# Editing a nanobody against a cyanobacterial DUF3143 protein

The target is a DUF3143 domain-containing protein from Cyanobacteriota, or possibly one domain of it. Its binding site is built mostly from loops and combines hydrophobic and aromatic side chains with a run of glutamates.

Target sequence: MATLPPAPTPLYNHPLPALEAWLRQLGASQSRSNVAHWDLHRPEWSARIEMEVEELRVSWHQEGRTTARQFPYGLSRADVEAAILAGP

Starting nanobody: AVQLQASGGGFVQPGGSLRLSCAASGFTSSTGAIGWFRQAPGKEREFVSYIRLRSSTPYYADSVKGRFTISRDNSKNTVYLQMNSLRAEDTATYYCAKIVLIVSRRGGRLIVYWGQGTQVTVSS

Co-folded model of the target and the binder:
């Protein structure tokens, strides 16, 4: 359960529990009101990560501004992780 | 049952164009995305482009951005990939696919419905 597929694996090749474990390993917390929503807090920004039907949606909030990106589930976990952690 | 059929592949010289079609059937929902993947011999299948079904908005991999255009036919359940400025490295079997996250009380699943592939060969 704590073991993830290799980092180059596309998101769609992860069982959902593996995607959830990945988000927890990044430091994100699952929302109590919506199990597909995750919140990640960093010193300089925060992010809402939403598992939408067609894609992963990430909204970064920094200094009162919001930036959003969409990541197809066809992208590798490594690429999506790097993009999330890079911030706005 | 969801069925996807890709067509329109062929031989083309570098700089040429091809248009691929993905005919889709068996959906009862207008959610998710339909897109294109490709696989060259000896390489892993890679993402190319998709179109979000609800909004009809596209997404492109960096390697094809500006050269490929994905679209839908409003009157048909068909998705198109217009491939311009083709290069030898675009040579691959192209697959269309539908990707959808299904969430239930037991948890969720990412499901990919694959179509049959169509060959694109770009030869100098």
């Amino acid at each position: 359960m704590a073991t993830l597929p290799p980092a180059p694996t596309p998101l769609y090749n992860h069982p959902l529990p593996a995607l959830e474990a990945w988000l927890r390993q990044l430091g994100a917390s699952q929302s109590r009101s919506n199990v597909a929503h995750w919140d990640l807090h960093r010193p300089e920004w925060s992010a809402r990560i939403e598992m939408e039907v067609e894609e992963l949606r990430v909204s970064w909030h920094q200094e009162g501004r919001t930036t959003a990106r969409q990541f197809p589930y066809g992208l590798s976990r490594a690429d999506v992780e790097a993009a999330i952690l890079a911030g706005p | 049952a969801v069925q996807l059929q890709a067509s329109g592949g062929g031989f083309v010289q570098p700089g040429g164009s091809l248009r691929l079609s993905c005919a889709a059937s068996g959906f009862t929902s207008s959610t998710g995305a339909i897109g294109w993947f490709r696989q060259a011999p000896g390489k892993e299948r890679e993402f190319v482009s998709y179109i979000r079904l609800r909004s009809s908005t596209p997404y492109y991999a960096d390697s094809v951005k500006g050269r490929f255009t994905i679209s839908r036919d409003n009157s048909k359940n068909t998705v198109y990939l217009q491939m311009n400025s083709l290069r030898a490295e675009d040579t691959a079997t192209y697959y269309c696919a539908k990707i959808v996250l299904i969430v239930s009380r037991r948890g969720g699943r990412l499901i990919v419905y694959w179509g049959q592939g169509t060959q694109v060969t770009v030869s100098s």

All structures and binding effects described here are inferred by computation, not measured. Residues are numbered sequentially along each chain, without an antibody numbering scheme.

The starting design is the current lead at the outset. Its CDR2 meets target Glu55 and Pro72, its CDR3 meets target Tyr12, Met51, Val53 and Tyr73, and its framework adds contacts through Phe37, Phe47 and Trp114.

## Y50G

What happens when Y50G removes a CDR2 side chain? Predicted binding is reduced. Binder Tyr50 hydrogen-bonds to target Glu55 and rests against Pro72. Glycine can replace neither side-chain interaction, which may be why the mutant has no reliable binding geometry.

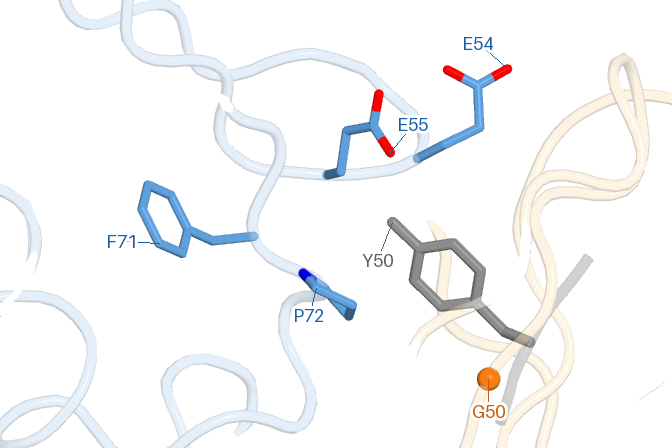
Y50G near target Glu55 and Pro72, with the old side chain gray, the new residue orange and target residues blue. Here and below, any dashes link polar atoms that lie close in one sampled model; the text follows the consensus of the predictions, so the two can differ.

## A33H and Y50R

How does A33H in CDR1 fare together with Y50R? The mutant ranks worse, and its placement is uncertain. Histidine adds bulk where binder Ala33 only grazes target Glu54. Arginine could in principle pair with target Glu55, but it gives up the ring that lies against Pro72. Either edit could be responsible.

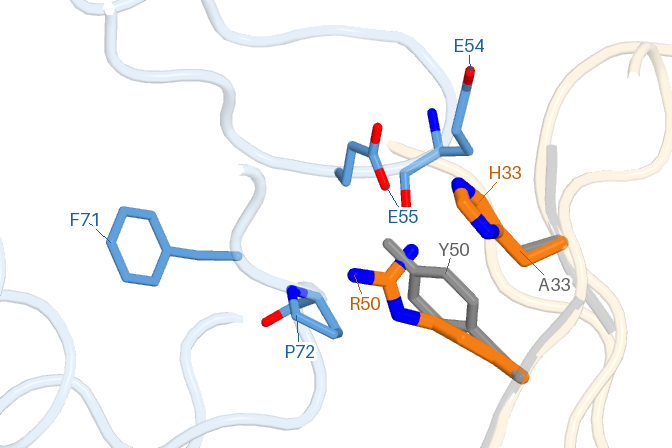
A33H and Y50R laid onto the earlier pose, near target Glu54, Glu55 and Pro72.

## V112I

What does V112I do in CDR3? Predicted binding is essentially unchanged, so the current lead keeps valine. Both side chains contact target Tyr12, and the extra carbon finds no new partner.

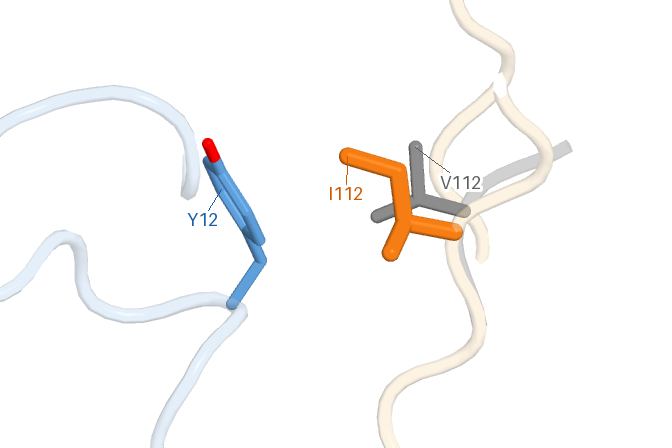
V112I beside target Tyr12.

## G32K

What follows when G32K puts a positive charge in CDR1? The mutant is predicted to bind more weakly. Binder Gly32 brushes target Val53 and Glu54. Despite that nearby acid, lysine yields no dependable complex, perhaps because there is little room for a side chain.

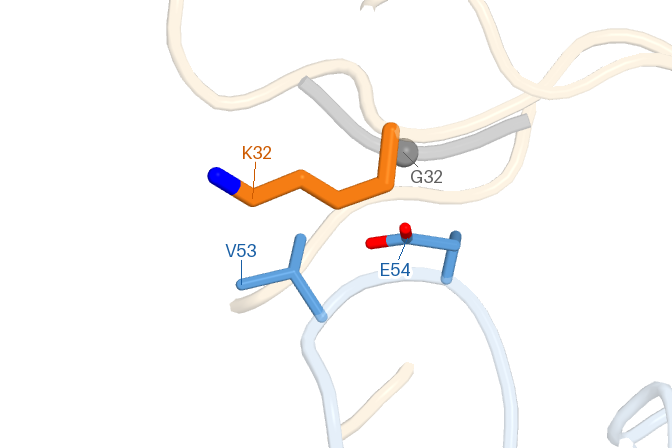
G32K overlaid on the earlier pose beside target Val53 and Glu54.

## G32N

How does the smaller, neutral side chain of G32N compare? It ranks worse than the current lead, with no clear bound arrangement. The spot beside target Val53 and Glu54 may need glycine's small size or its backbone freedom.

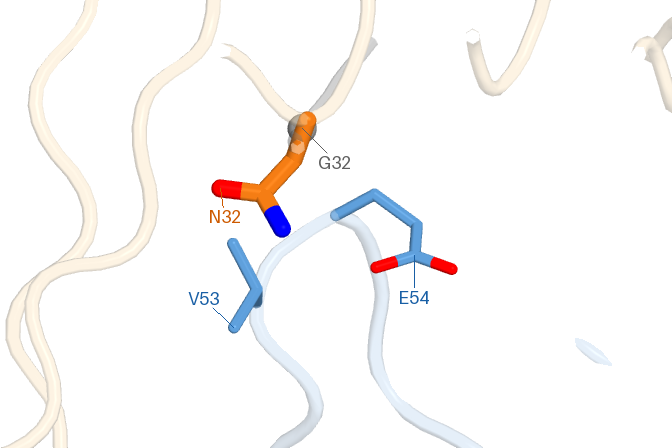
G32N overlaid on the earlier pose beside target Val53 and Glu54.

## G32M and R52L

What comes of two hydrophobic edits, G32M and R52L? Predicted binding is reduced, and the new contacts cannot be assigned. Binder Arg52 in CDR2 forms a salt bridge with target Glu55, which leucine cannot make. That is a plausible cost, though the binder also loses Gly32.

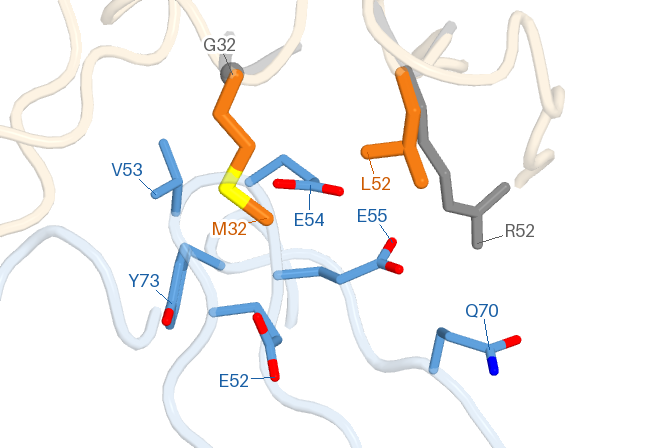
G32M and R52L laid onto the earlier pose, near target Val53, Glu54 and Glu55.

## I99R and L110F

How does CDR3 respond to I99R with L110F? The mutant is a poorer predicted binder. Binder Ile99 touches target Tyr73, while binder Leu110 touches both Tyr12 and Tyr73. A charge may be costly in this hydrophobic cluster, but the mutant's geometry is unresolved and the pair does not separate the two effects.

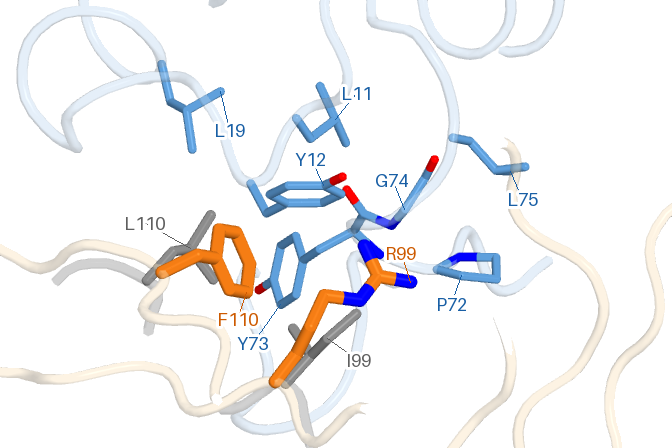
I99R and L110F laid onto the earlier pose, near target Tyr12 and Tyr73.

## Y59W and L101N

What is the effect of Y59W in CDR2 with L101N in CDR3? The mutant ranks about the same, and neither edit is kept. Binder Trp59 retains tyrosine's contact with target Pro72 and adds Leu75. Binder Asn101 loses leucine's contact with target Met51 but keeps the backbone hydrogen bond to Val53, adding hydrogen bonds to Tyr73 and the Glu52 backbone. These gains may only offset the cost of burying a polar group.

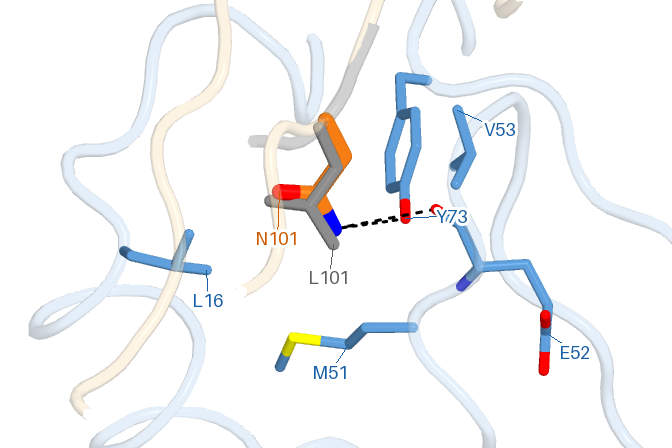
L101N among target Met51, Glu52, Val53 and Tyr73.

## G32M and L101V

Where does G32M with L101V rank? It ranks worse, with no trustworthy fit to the target. Valine is shorter than binder Leu101 and might not reach target Met51, but losing binder Gly32 could also explain the result.

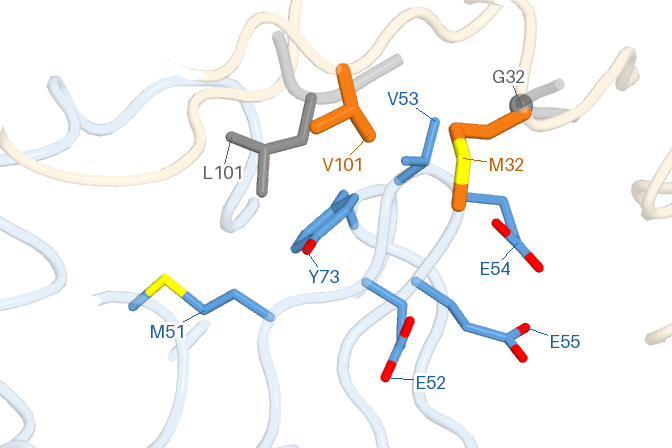
G32M and L101V laid onto the earlier pose, near target Met51, Val53 and Glu54.

## Y50M

What happens when Y50M trades a ring for a flexible chain? Weaker binding is predicted, and the docking is uncertain. Methionine might still cover target Pro72, but it lacks the hydroxyl that bonds to Glu55, so hydrophobicity alone seems insufficient here.

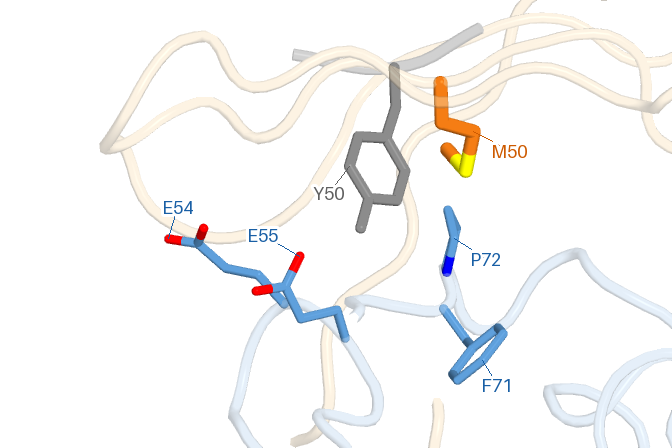
Y50M near target Glu55 and Pro72.

## R109S and L110V

How do the neighboring CDR3 edits R109S and L110V fare? Predicted binding is reduced, and no convincing complex emerges. Binder Arg109 only skims target Leu16, whereas binder Leu110 sits against target Tyr12 and Tyr73. Shortening the leucine is a plausible cause, though it is not tested alone.

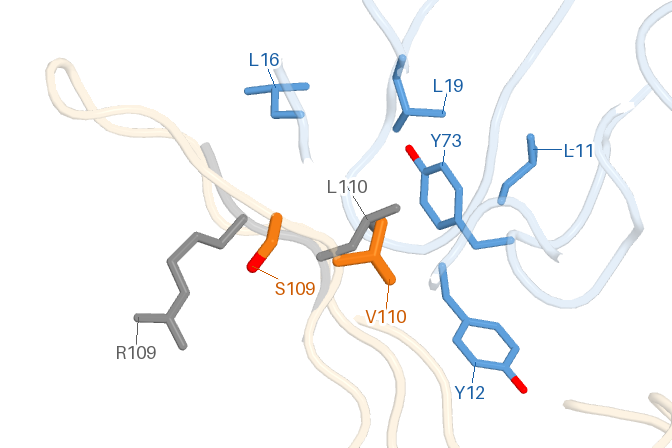
R109S and L110V near target Tyr12, Leu16 and Tyr73.

## L101Q

What does L101Q do by itself? It gives a poorer predicted binder whose contacts are uncertain. Glutamine puts an amide where leucine meets target Met51 and Val53. Since asparagine is tolerated alongside Y59W, side-chain length and geometry may matter as much as polarity.

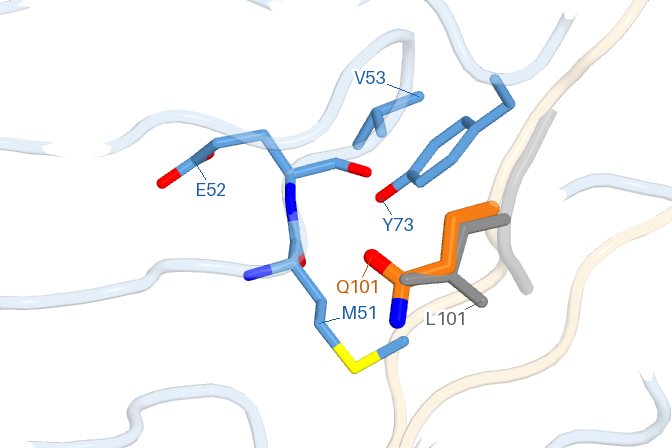
L101Q near target Met51, Val53 and Tyr73.

## G32E and Y59L

What results from pairing G32E with Y59L? The mutant ranks worse and cannot be placed reliably. Glutamate replaces glycine near the like-charged target Glu54, while leucine removes a ring from target Pro72. Either or both may contribute.

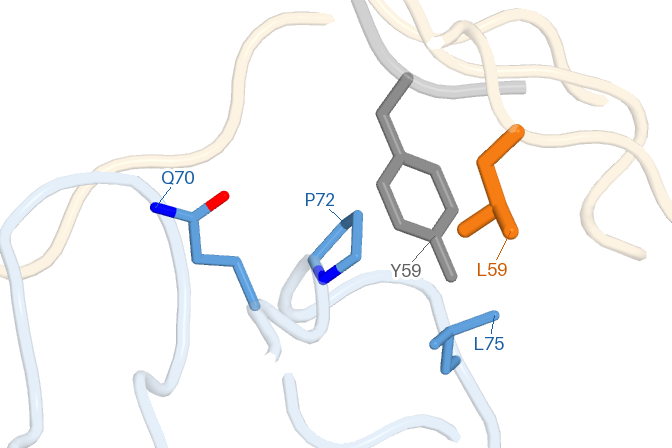
Y59L near target Gln70, Pro72 and Leu75.

## L110F

What does L110F do by itself? Predicted binding is improved, and this mutant becomes the current lead. Binder Phe110 keeps leucine's contacts with target Tyr12 and Tyr73 and also reaches Leu11 and Leu19, suggesting that the ring fills a hydrophobic pocket more completely.

Elsewhere, binder Tyr50 gains a hydrogen bond to the target Gly74 backbone and binder Ala33 meets target Pro72, while framework Phe37 and Phe47 lose touch with target Gly74 and Pro72, respectively. The result also points to I99R as the liability in the earlier pair.

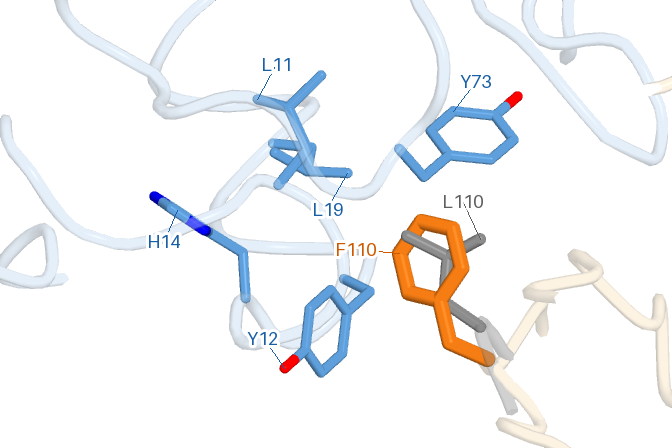
L110F among target Leu11, Tyr12, Leu19 and Tyr73.

## L101I and F110L

What happens when L101I accompanies the reversal F110L? The mutant is predicted to bind more weakly than the current lead. Binder Ile101 keeps the backbone bond to target Val53 and trades contact with Met51 for Leu16 and Val53. Binder Leu110 holds only target Tyr12, losing Leu11, Leu19 and Tyr73. Losing the ring probably matters, although isoleucine's share is unknown.

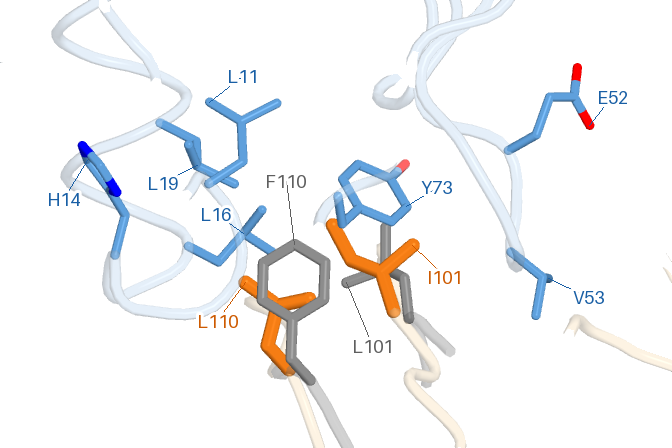
L101I and F110L near target Leu11, Leu16, Leu19, Val53 and Tyr73.

## T31R and V103F

How do T31R in CDR1 and V103F in CDR3 fare? The mutant is predicted to bind more tightly, and both edits join the current lead. Binder Thr31 scarcely reaches target Glu54, whereas Arg31 lies against target Val53. Binder Val103 has no consistent partner, but Phe103 meets target Leu16, Val35 and Ala36, a nonpolar patch suited to a large ring.

The contacts recently gained by binder Ala33 and Tyr50 disappear, and binder Phe47 touches target Gly74. Covering more hydrophobic surface may explain the gain, but neither edit can be credited alone.

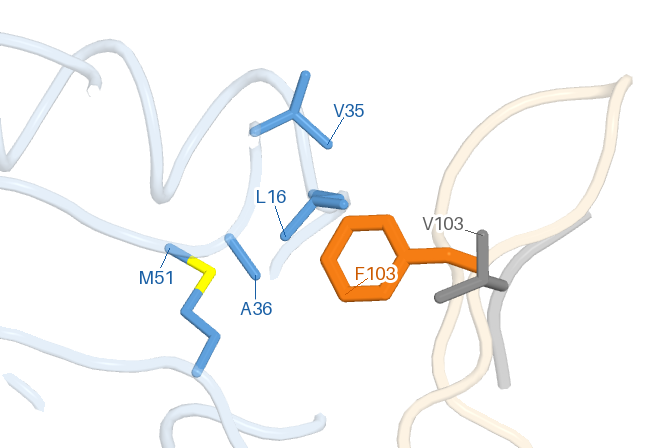
V103F among target Leu16, Val35, Ala36 and Met51.

## S56D and V100S

What is the effect of S56D in CDR2 with V100S in CDR3? The mutant ranks better, so both edits are carried forward. Binder position 56 has no lasting target contact before or after, and binder Ser100 touches target Val53 less than valine does. The contacts do not explain this improvement.

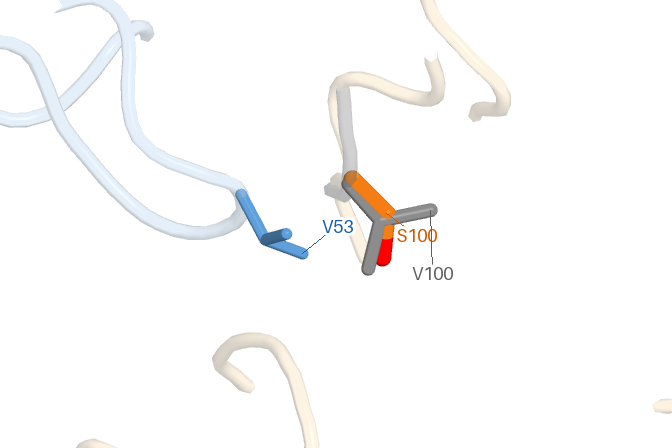
V100S beside target Val53.

## Y59K and F110T

What follows from Y59K with F110T? Predicted binding is greatly reduced, with no credible bound structure. Lysine replaces the ring against target Pro72, and threonine is probably too small and polar to span target Leu11, Tyr12, Leu19 and Tyr73. The two losses cannot be separated.

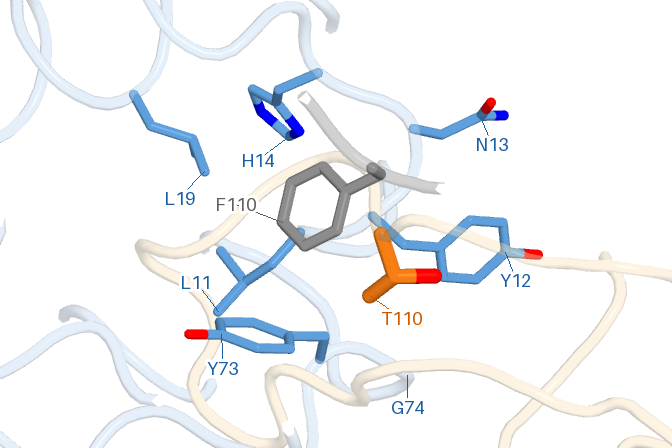
F110T laid onto the earlier pose, among target Leu11, Tyr12, Leu19 and Tyr73.

## The final design

The best design carries T31R, S56D, V100S, V103F and L110F. It ranks far better than the start, and its interface is predicted with confidence.

Final sequence: AVQLQASGGGFVQPGGSLRLSCAASGFTSSRGAIGWFRQAPGKEREFVSYIRLRSDTPYYADSVKGRFTISRDNSKNTVYLQMNSLRAEDTATYYCAKISLIFSRRGGRFIVYWGQGTQVTVSS

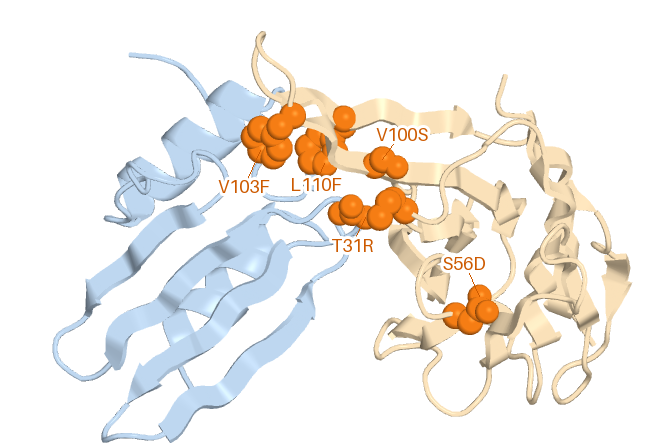
The final complex, with the target pale blue, the binder pale orange and side chains that differ from the start as orange spheres.

## What this target wants from a binder

The predictions favor large hydrophobic side chains in CDR3. Binder Phe110, against target Leu11, Tyr12, Leu19 and Tyr73, has the clearest support. Binder Phe103, favored together with Arg31, covers target Leu16, Val35, Ala36 and Met51. Binder Leu101 adds packing and a backbone bond to target Val53, while binder Ile99, Phe37 and Trp114 surround target Tyr12.

In CDR2, they favor Tyr50 and Arg52 as polar partners for target Glu55, and an aromatic residue at position 59, which joins framework Phe47 against target Pro72. Binder Asp56 and Ser100 are favored as a pair, for unclear reasons.

The predictions argue against replacing binder Gly32 or Tyr50, or placing glutamine at position 101. On the less direct evidence of paired edits, they also discourage shrinking position 110, removing Arg52 or putting arginine at position 99.